Biochemist: The target is a stress-response A/B barrel domain-containing protein from Triticeae.

Target sequence: MAEFKHLCMAKFKEGVVVEDIIQELTKLAAELDTVKYFGWGKDVLNQEALTQGFTHVFVMTFASAEDLAACMGHEKHTAFAATFMAALDKVVVMDFPLVFVKPAPPLA

Starting nanobody, numbered sequentially: QLQLVESGGGLVQAGGSLRLSCTASGSIVLAGWFRQGPGKEREFVAYINLRTGGHYYADSVKGRFTISRDNAKNTLYLQMNSLKSEDTAVYYCAALAGDPSGNVVWGKGTRVTVSS

The predicted pose of the binder on its target:
Amino acid sequence: MAEFKHLCMAKFKEGVVVEDIIQELTKLAAELDTVKYFGWGKDVLNQEALTQGFTHVFVMTFASAEDLAACMGHEKHTAFAATFMAALDKVVVMDFPLVFVKPAPPLA
Amino acid sequence: QLQLVESGGGLVQAGGSLRLSCTASGSIVLAGWFRQGPGKEREFVAYINLRTGGHYYADSVKGRFTISRDNAKNTLYLQMNSLKSEDTAVYYCAALAGDPSGNVVWGKGTRVTVSS
Repeated sequence: MAEFKHLCMAKFKEGVVVEDIIQELTKLAAELDTVKYFGWGKDVLNQEALTQGFTHVFVMTFASAEDLAACMGHEKHTAFAATFMAALDKVVVMDFPLVFVKPAPPLA
Repeated sequence: QLQLVESGGGLVQAGGSLRLSCTASGSIVLAGWFRQGPGKEREFVAYINLRTGGHYYADSVKGRFTISRDNAKNTLYLQMNSLKSEDTAVYYCAALAGDPSGNVVWGKGTRVTVSS
């Protein structure tokens, strides 16, 4: 059973209140039936050569590629996506099926 | 480095039409029009995903404005019909660059004034 991920890495423009954007995105994710899980994180590595200036990661999880496409085309998502893009200096987006690899248990 | 140049703004009577253009100096994948009216915050107007062709409008302009593209000219258009005084604003084009930079770029804006 595949999970599809929509991953967004972002660098926000100076002066943006990122907490407000996270709040709106959290509300949107809760309202969209296709979004199975939503999570986000702020980088703690703080090594710009490795992060390339990105500071935040946002991840939506979908049950299928079809659900991901429906979410991206949904009117509410599209309205938010425009607002989100306007708040950014940089963004990278990746959509992918997650390959689960269950680690072997430690040998006793 | 990606540059966006808007044009087509001007003075127009209420009920009239204008077409704005946004010409990009490089590849773009997502683009939108935004506007800032006198004493107002910048607001979303129209958005297009250049990969899929999907396009979307703010409720205040739906049915009156149309976003389109000419890939050969690397140009976005905003056709604005049935203009109202409330549409008076500086209109900005913004786009996500299609190169590996991941940059979001803004134009300098073009002024639209709708007289009654």

Structural biologist: All structures and binding effects here are predicted rather than measured, and may be mistaken.

Biochemist: In which direction do the nanobody swaps G102R and V104I together push binding?

Structural biologist: Sharply downward, in the prediction. In the starting binder, G102 and V104 form backbone hydrogen bonds with target strand residues V91 and D89, respectively, and V104 rests against the target's M85, L88 and D89. The variant has no reliable bound arrangement, and this pair alone can't tell us which swap is responsible.

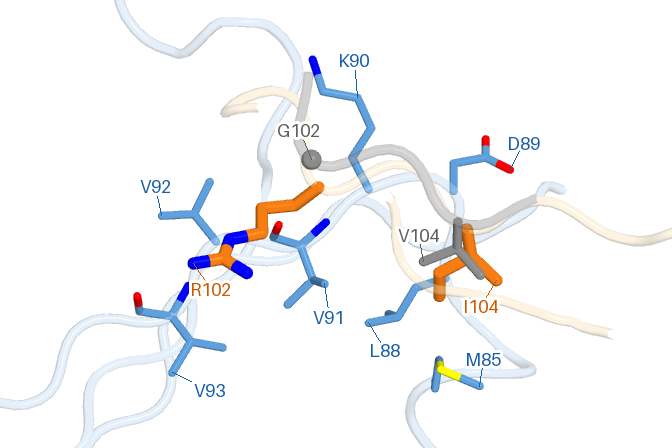
G102R and V104I are overlaid on the earlier pose near target M85, D89 and V91, with old side chains gray, new ones orange and target residues blue. These views use one predicted model apiece and draw its polar contacts as dashes; a bond that most other predictions lack is treated as absent in the text.

Biochemist: Tell me if H55T with V104I compromises binding.

Structural biologist: No, predicted binding is intact, though neither swap is kept. Binder position 55 makes no lasting contact either way. I104 retains the backbone bond and the packing against target M85 and L88, while trading packing on D89 for V91. Isoleucine seems tolerable, which points to G102R as the earlier problem.

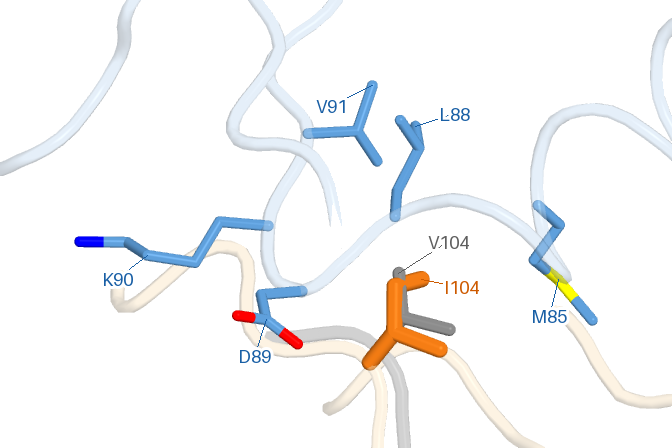
V104I is shown with target M85, L88, D89 and V91.

Biochemist: Is the V104E variant worse at binding than the running best?

Structural biologist: Yes, it is predicted to be far worse, with no dependable placement on the target. Valine sits against the target's hydrophobic M85 and L88, and burying a charged glutamate there is probably costly.

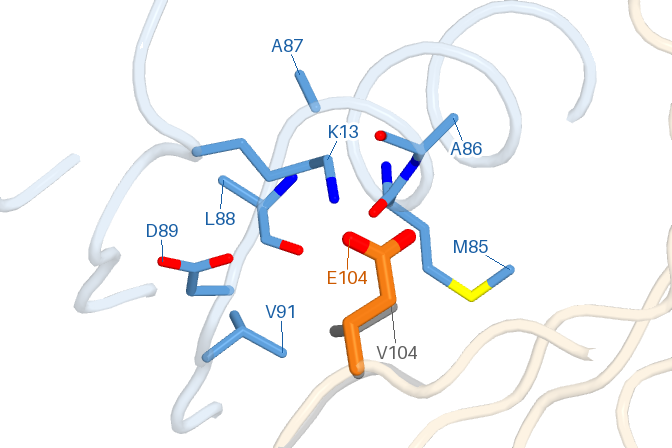
V104E is overlaid on the earlier pose near target M85, L88 and D89.

Biochemist: Compare the G102F variant with the running best: which binds more tightly?

Structural biologist: The running best, by a wide computed margin. Glycine's backbone bonds to target V91, whereas the phenylalanine variant doesn't dock convincingly. Having no side chain may be what lets glycine approach the strand so closely.

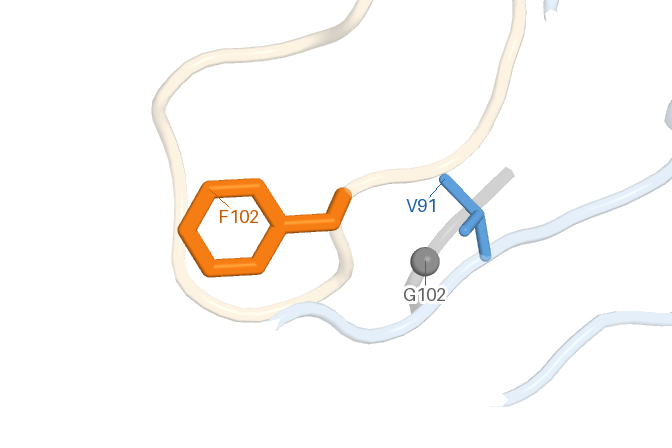
G102F is shown beside target V91.

Biochemist: Does Y56A raise, lower or preserve binding?

Structural biologist: It raises predicted binding, making this the running best. Tyrosine lies against G73 and T78 in the target's helical region, while alanine touches only T78. Since less contact does better, the large ring may fit awkwardly there.

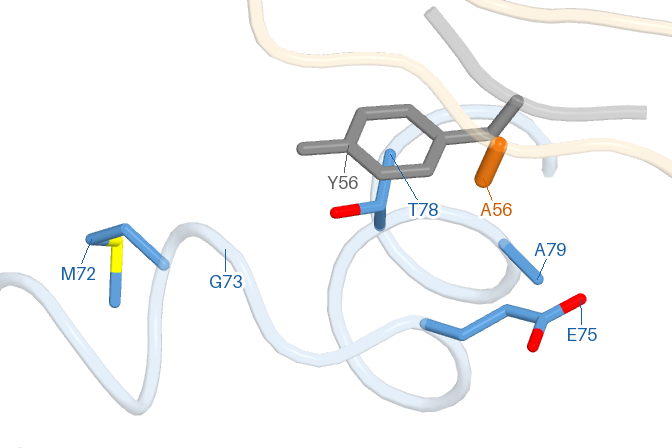
Y56A is shown with target G73, T78 and A79.

Biochemist: With Y56A carried forward, which way does G102W push binding?

Structural biologist: Steeply downward, by the calculation. No credible complex emerges to preserve glycine's backbone bond to target V91. As with phenylalanine, I suspect the ring has nowhere to go.

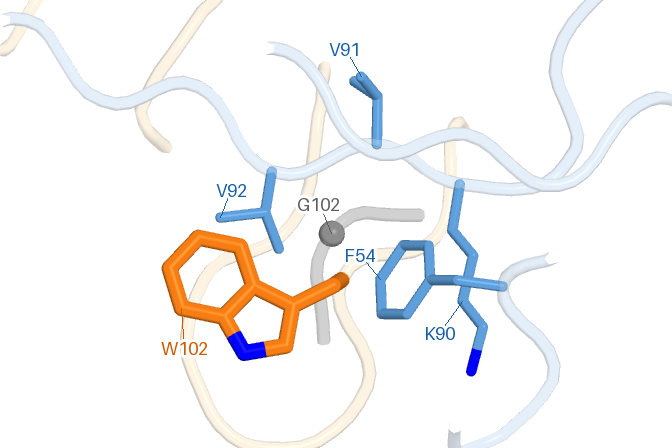
G102W is shown among target F54, K90, V91 and V92.

Biochemist: Do R51N and G98S together compromise binding?

Structural biologist: Yes, binding is expected to weaken. Neither binder position holds a steady contact with the target before or after, so the contacts don't explain the loss.

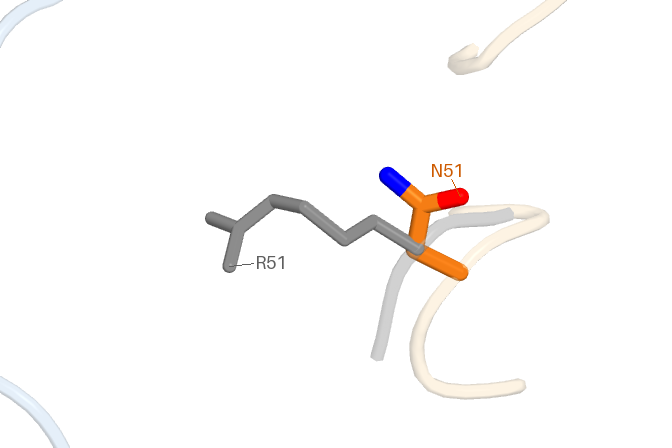
R51N is shown, with no target residue near enough to draw.

Biochemist: Is the G32L variant a poorer binder than the running best?

Structural biologist: Yes, much poorer as modelled. The binder's G32 only grazes target M85, and with leucine the binding arrangement becomes uncertain. A light contact needn't mean spare room: leucine may crowd the interface or disturb the nanobody's own packing.

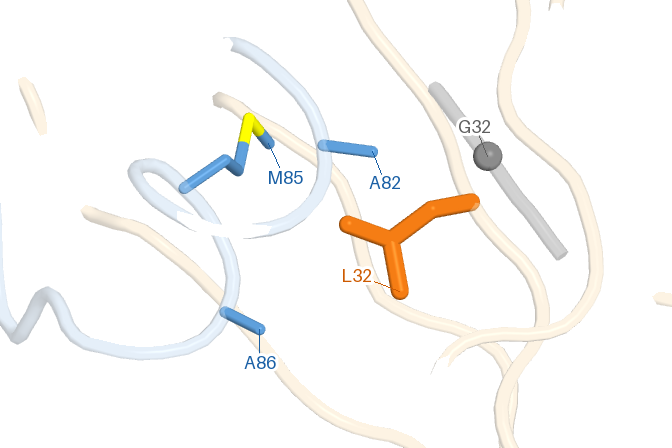
G32L is shown with target A82, M85 and A86.

Biochemist: Which binds more tightly, the G102L variant or the running best?

Structural biologist: The running best is predicted to, by far. Leucine also leaves no trustworthy complex, so the difficulty extends beyond aromatic rings. Bonding to target V91 seems to need glycine's small size or its backbone flexibility.

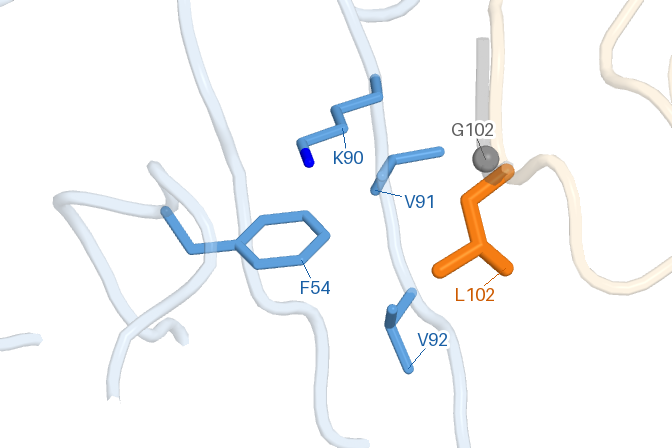
G102L is shown among target F54, K90, V91 and V92.

Biochemist: Tell me whether A56S raises, lowers or preserves binding.

Structural biologist: It preserves predicted binding, and alanine stays. Serine keeps the contact with target T78 and adds A79, while the binder's Y47 loses touch with target M85. That fits a preference for something small at position 56, with or without a hydroxyl.

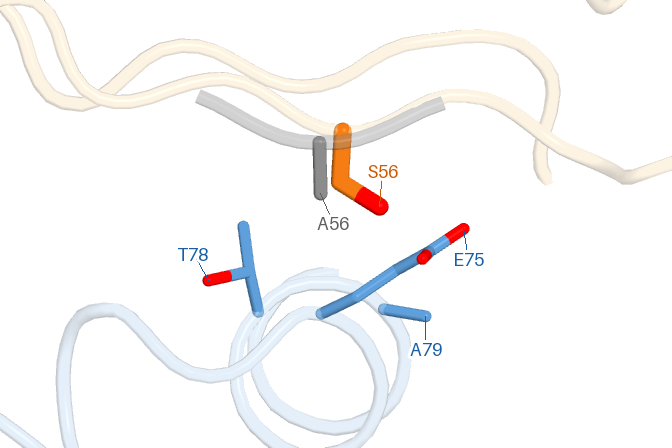
A56S is shown with target E75, T78 and A79.

Biochemist: In which direction does S101T push binding?

Structural biologist: Nowhere; the prediction stays about level, so serine remains. Both residues merely brush target K90, and threonine's extra methyl apparently finds little to do.

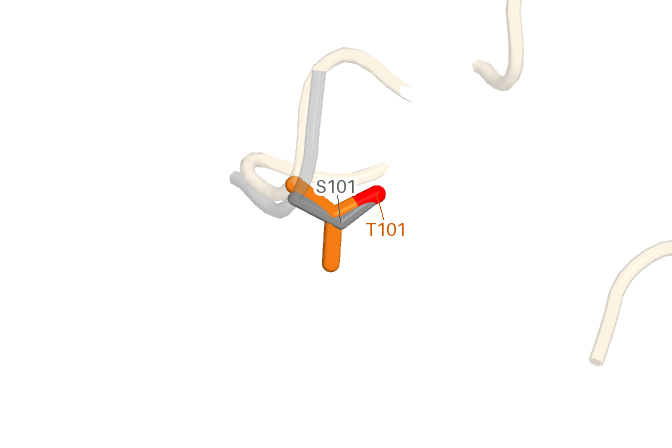
S101T is shown, with no target residue within drawing range.

Biochemist: Tell me if G54T with A94Y compromises binding.

Structural biologist: It doesn't; the pair strengthens predicted binding and joins the running best. T54 rests against target T78, where glycine has no steady contact. A94 only skims target M85, but Y94 packs against M85 and A86 and hydrogen-bonds to the backbone of A82. The binder's L30 and F44 also gain contacts with target M85 and T83, respectively. Tyrosine plausibly suits this helix by combining a nonpolar ring with a polar tip, but the swaps arrive together, so neither gets sole credit.

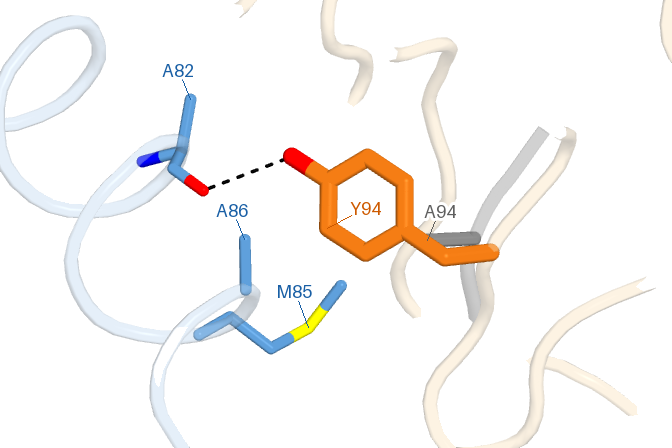
A94Y is shown with target A82, M85 and A86.

Biochemist: Is the A31F variant worse at binding than that running best?

Structural biologist: Yes, it is computed to be worse. Alanine lightly touches target M85, and phenylalanine holds no consistent target contact. The ring seems to add bulk without adding to the interface.

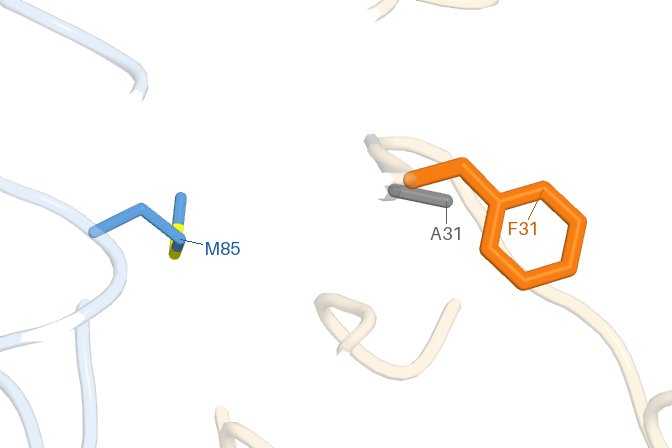
A31F is shown near target M85.

Biochemist: Compare the T54N variant with the running best: which holds the target more tightly?

Structural biologist: The running best, with a large predicted advantage. Threonine leans on target T78, while the asparagine variant can't be placed with confidence. Asparagine is more polar and lacks threonine's methyl, which may matter. Yet earlier designs dock with glycine here, so lost packing alone is an incomplete explanation.

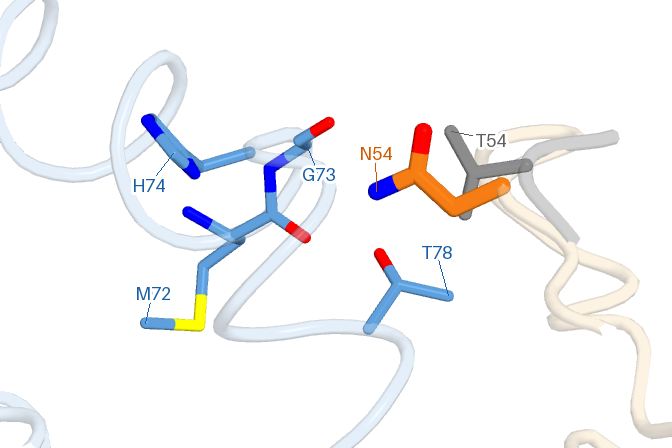
T54N is overlaid on the earlier pose near target G73, H74 and T78.

Biochemist: Does L30W raise, lower or preserve binding?

Structural biologist: It lowers modelled binding. Tryptophan keeps leucine's contact with target M85 and reaches V93 too. However, binder Y47 loses target A81, and binder V104 loses M85. The large ring may gain its contact by unsettling the fit elsewhere.

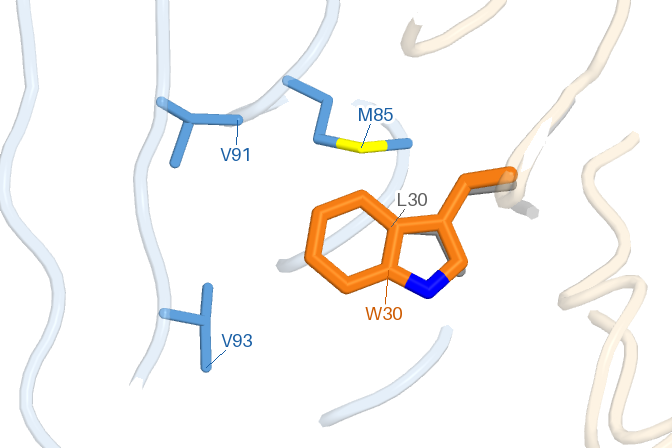
L30W is shown with target M85, V91 and V93.

Biochemist: Which way does L30I push binding?

Structural biologist: Downward, according to the prediction. Isoleucine still meets target M85, but binder Y47 loses that residue, and binder A56 loses the contact it now has with target A79. Isoleucine is leucine's size, so its branching nearer the backbone may be the difficulty.

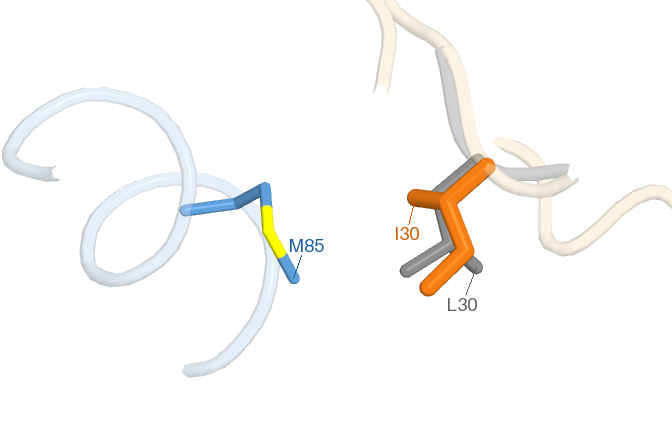
L30I is shown beside target M85.

Biochemist: Does H55T on its own compromise binding?

Structural biologist: No, binding is expected to stay about the same, and histidine is retained. In this design either residue just grazes target T78, which suggests that the side chain contributes little.

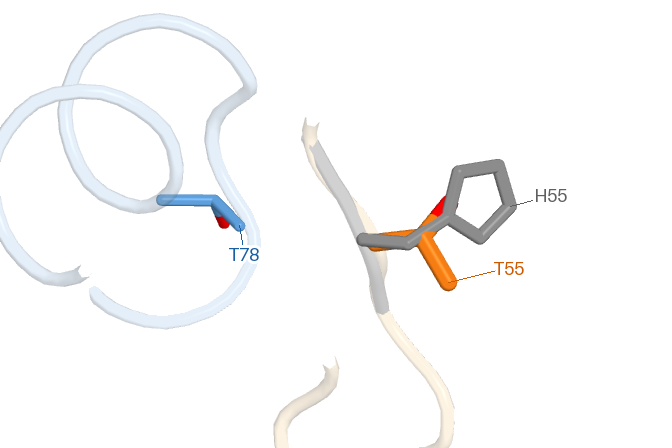
H55T is shown near target T78.

Biochemist: Is the L30A variant worse at binding than the running best?

Structural biologist: No, it is predicted to be far better, and becomes the running best. Alanine packs against target M85 as leucine does, so the contacts alone don't explain the gain. With tryptophan and isoleucine both behind leucine, I infer that a small side chain lets the surrounding surfaces settle together more comfortably.

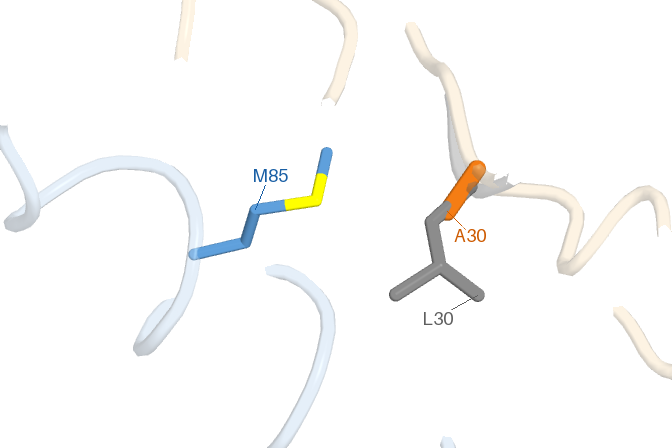
L30A is shown beside target M85.

Biochemist: Which binds more tightly, the L96K variant or the running best?

Structural biologist: The running best, and the computed gap is large. The binder's L96 lies against target M85 and V91, bridging helix and strand. With lysine there is no convincing bound structure, probably because its charge would sit between nonpolar side chains.

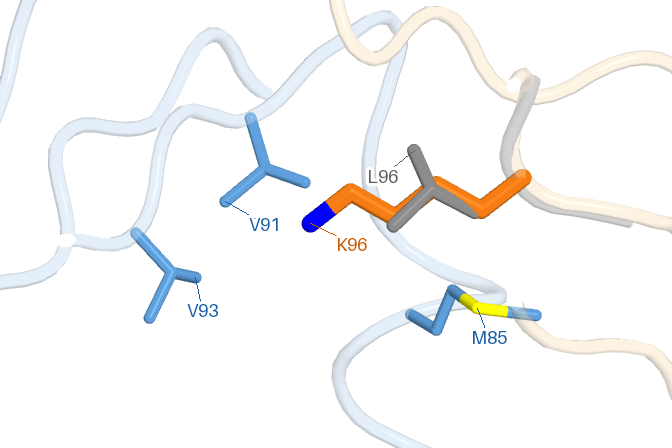
L96K is overlaid on the earlier pose near target M85, V91 and V93.

Biochemist: Which design comes out best overall?

Structural biologist: The one carrying L30A, G54T, Y56A and A94Y. It is predicted to bind far better than the starting nanobody, with a confidently modelled interface.

Its sequence is: QLQLVESGGGLVQAGGSLRLSCTASGSIVAAGWFRQGPGKEREFVAYINLRTGTHAYADSVKGRFTISRDNAKNTLYLQMNSLKSEDTAVYYCYALAGDPSGNVVWGKGTRVTVSS

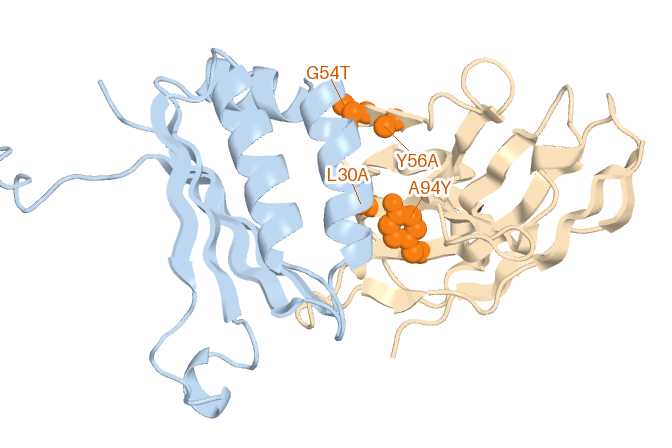
The whole final complex is shown with the target pale blue, the binder pale orange and the side chains changed by L30A, G54T, Y56A and A94Y as orange spheres.

Biochemist: What does this target want from a binder?

Structural biologist: The predictions favor a largely nonpolar surface covering the target helix from T78 to A86, especially M85, together with backbone hydrogen bonds to the neighboring strand at D89 and V91.

Along the strand, they favor glycine at binder position 102, valine or isoleucine at 104, and leucine at 96. Over the helix, the binder's aromatic residues do much of the packing: F34 and W106 meet target A86, F44 meets A82 and T83, and Y47 spans T78, A81, A82 and M85. Those aromatics are never swapped, so their importance is inferred from contacts alone. Binder Y94 adds packing and a hydrogen bond to the helix backbone, and is favored in combination with T54, although T54 isn't among the final design's steady contacts.

Elsewhere on the binder, small side chains are preferred: alanine at 30 and 31, glycine at 32, and alanine or serine at 56. Positions 55 and 101 accept threonine without benefit.

The predictions argue against replacing G102, adding bulk at 30 through 32, putting asparagine at 54, or bringing charge into the hydrophobic patch at 96 or 104. They also suggest that fit matters more than reach, since a larger side chain can touch more of this target and still leave a weaker predicted binder.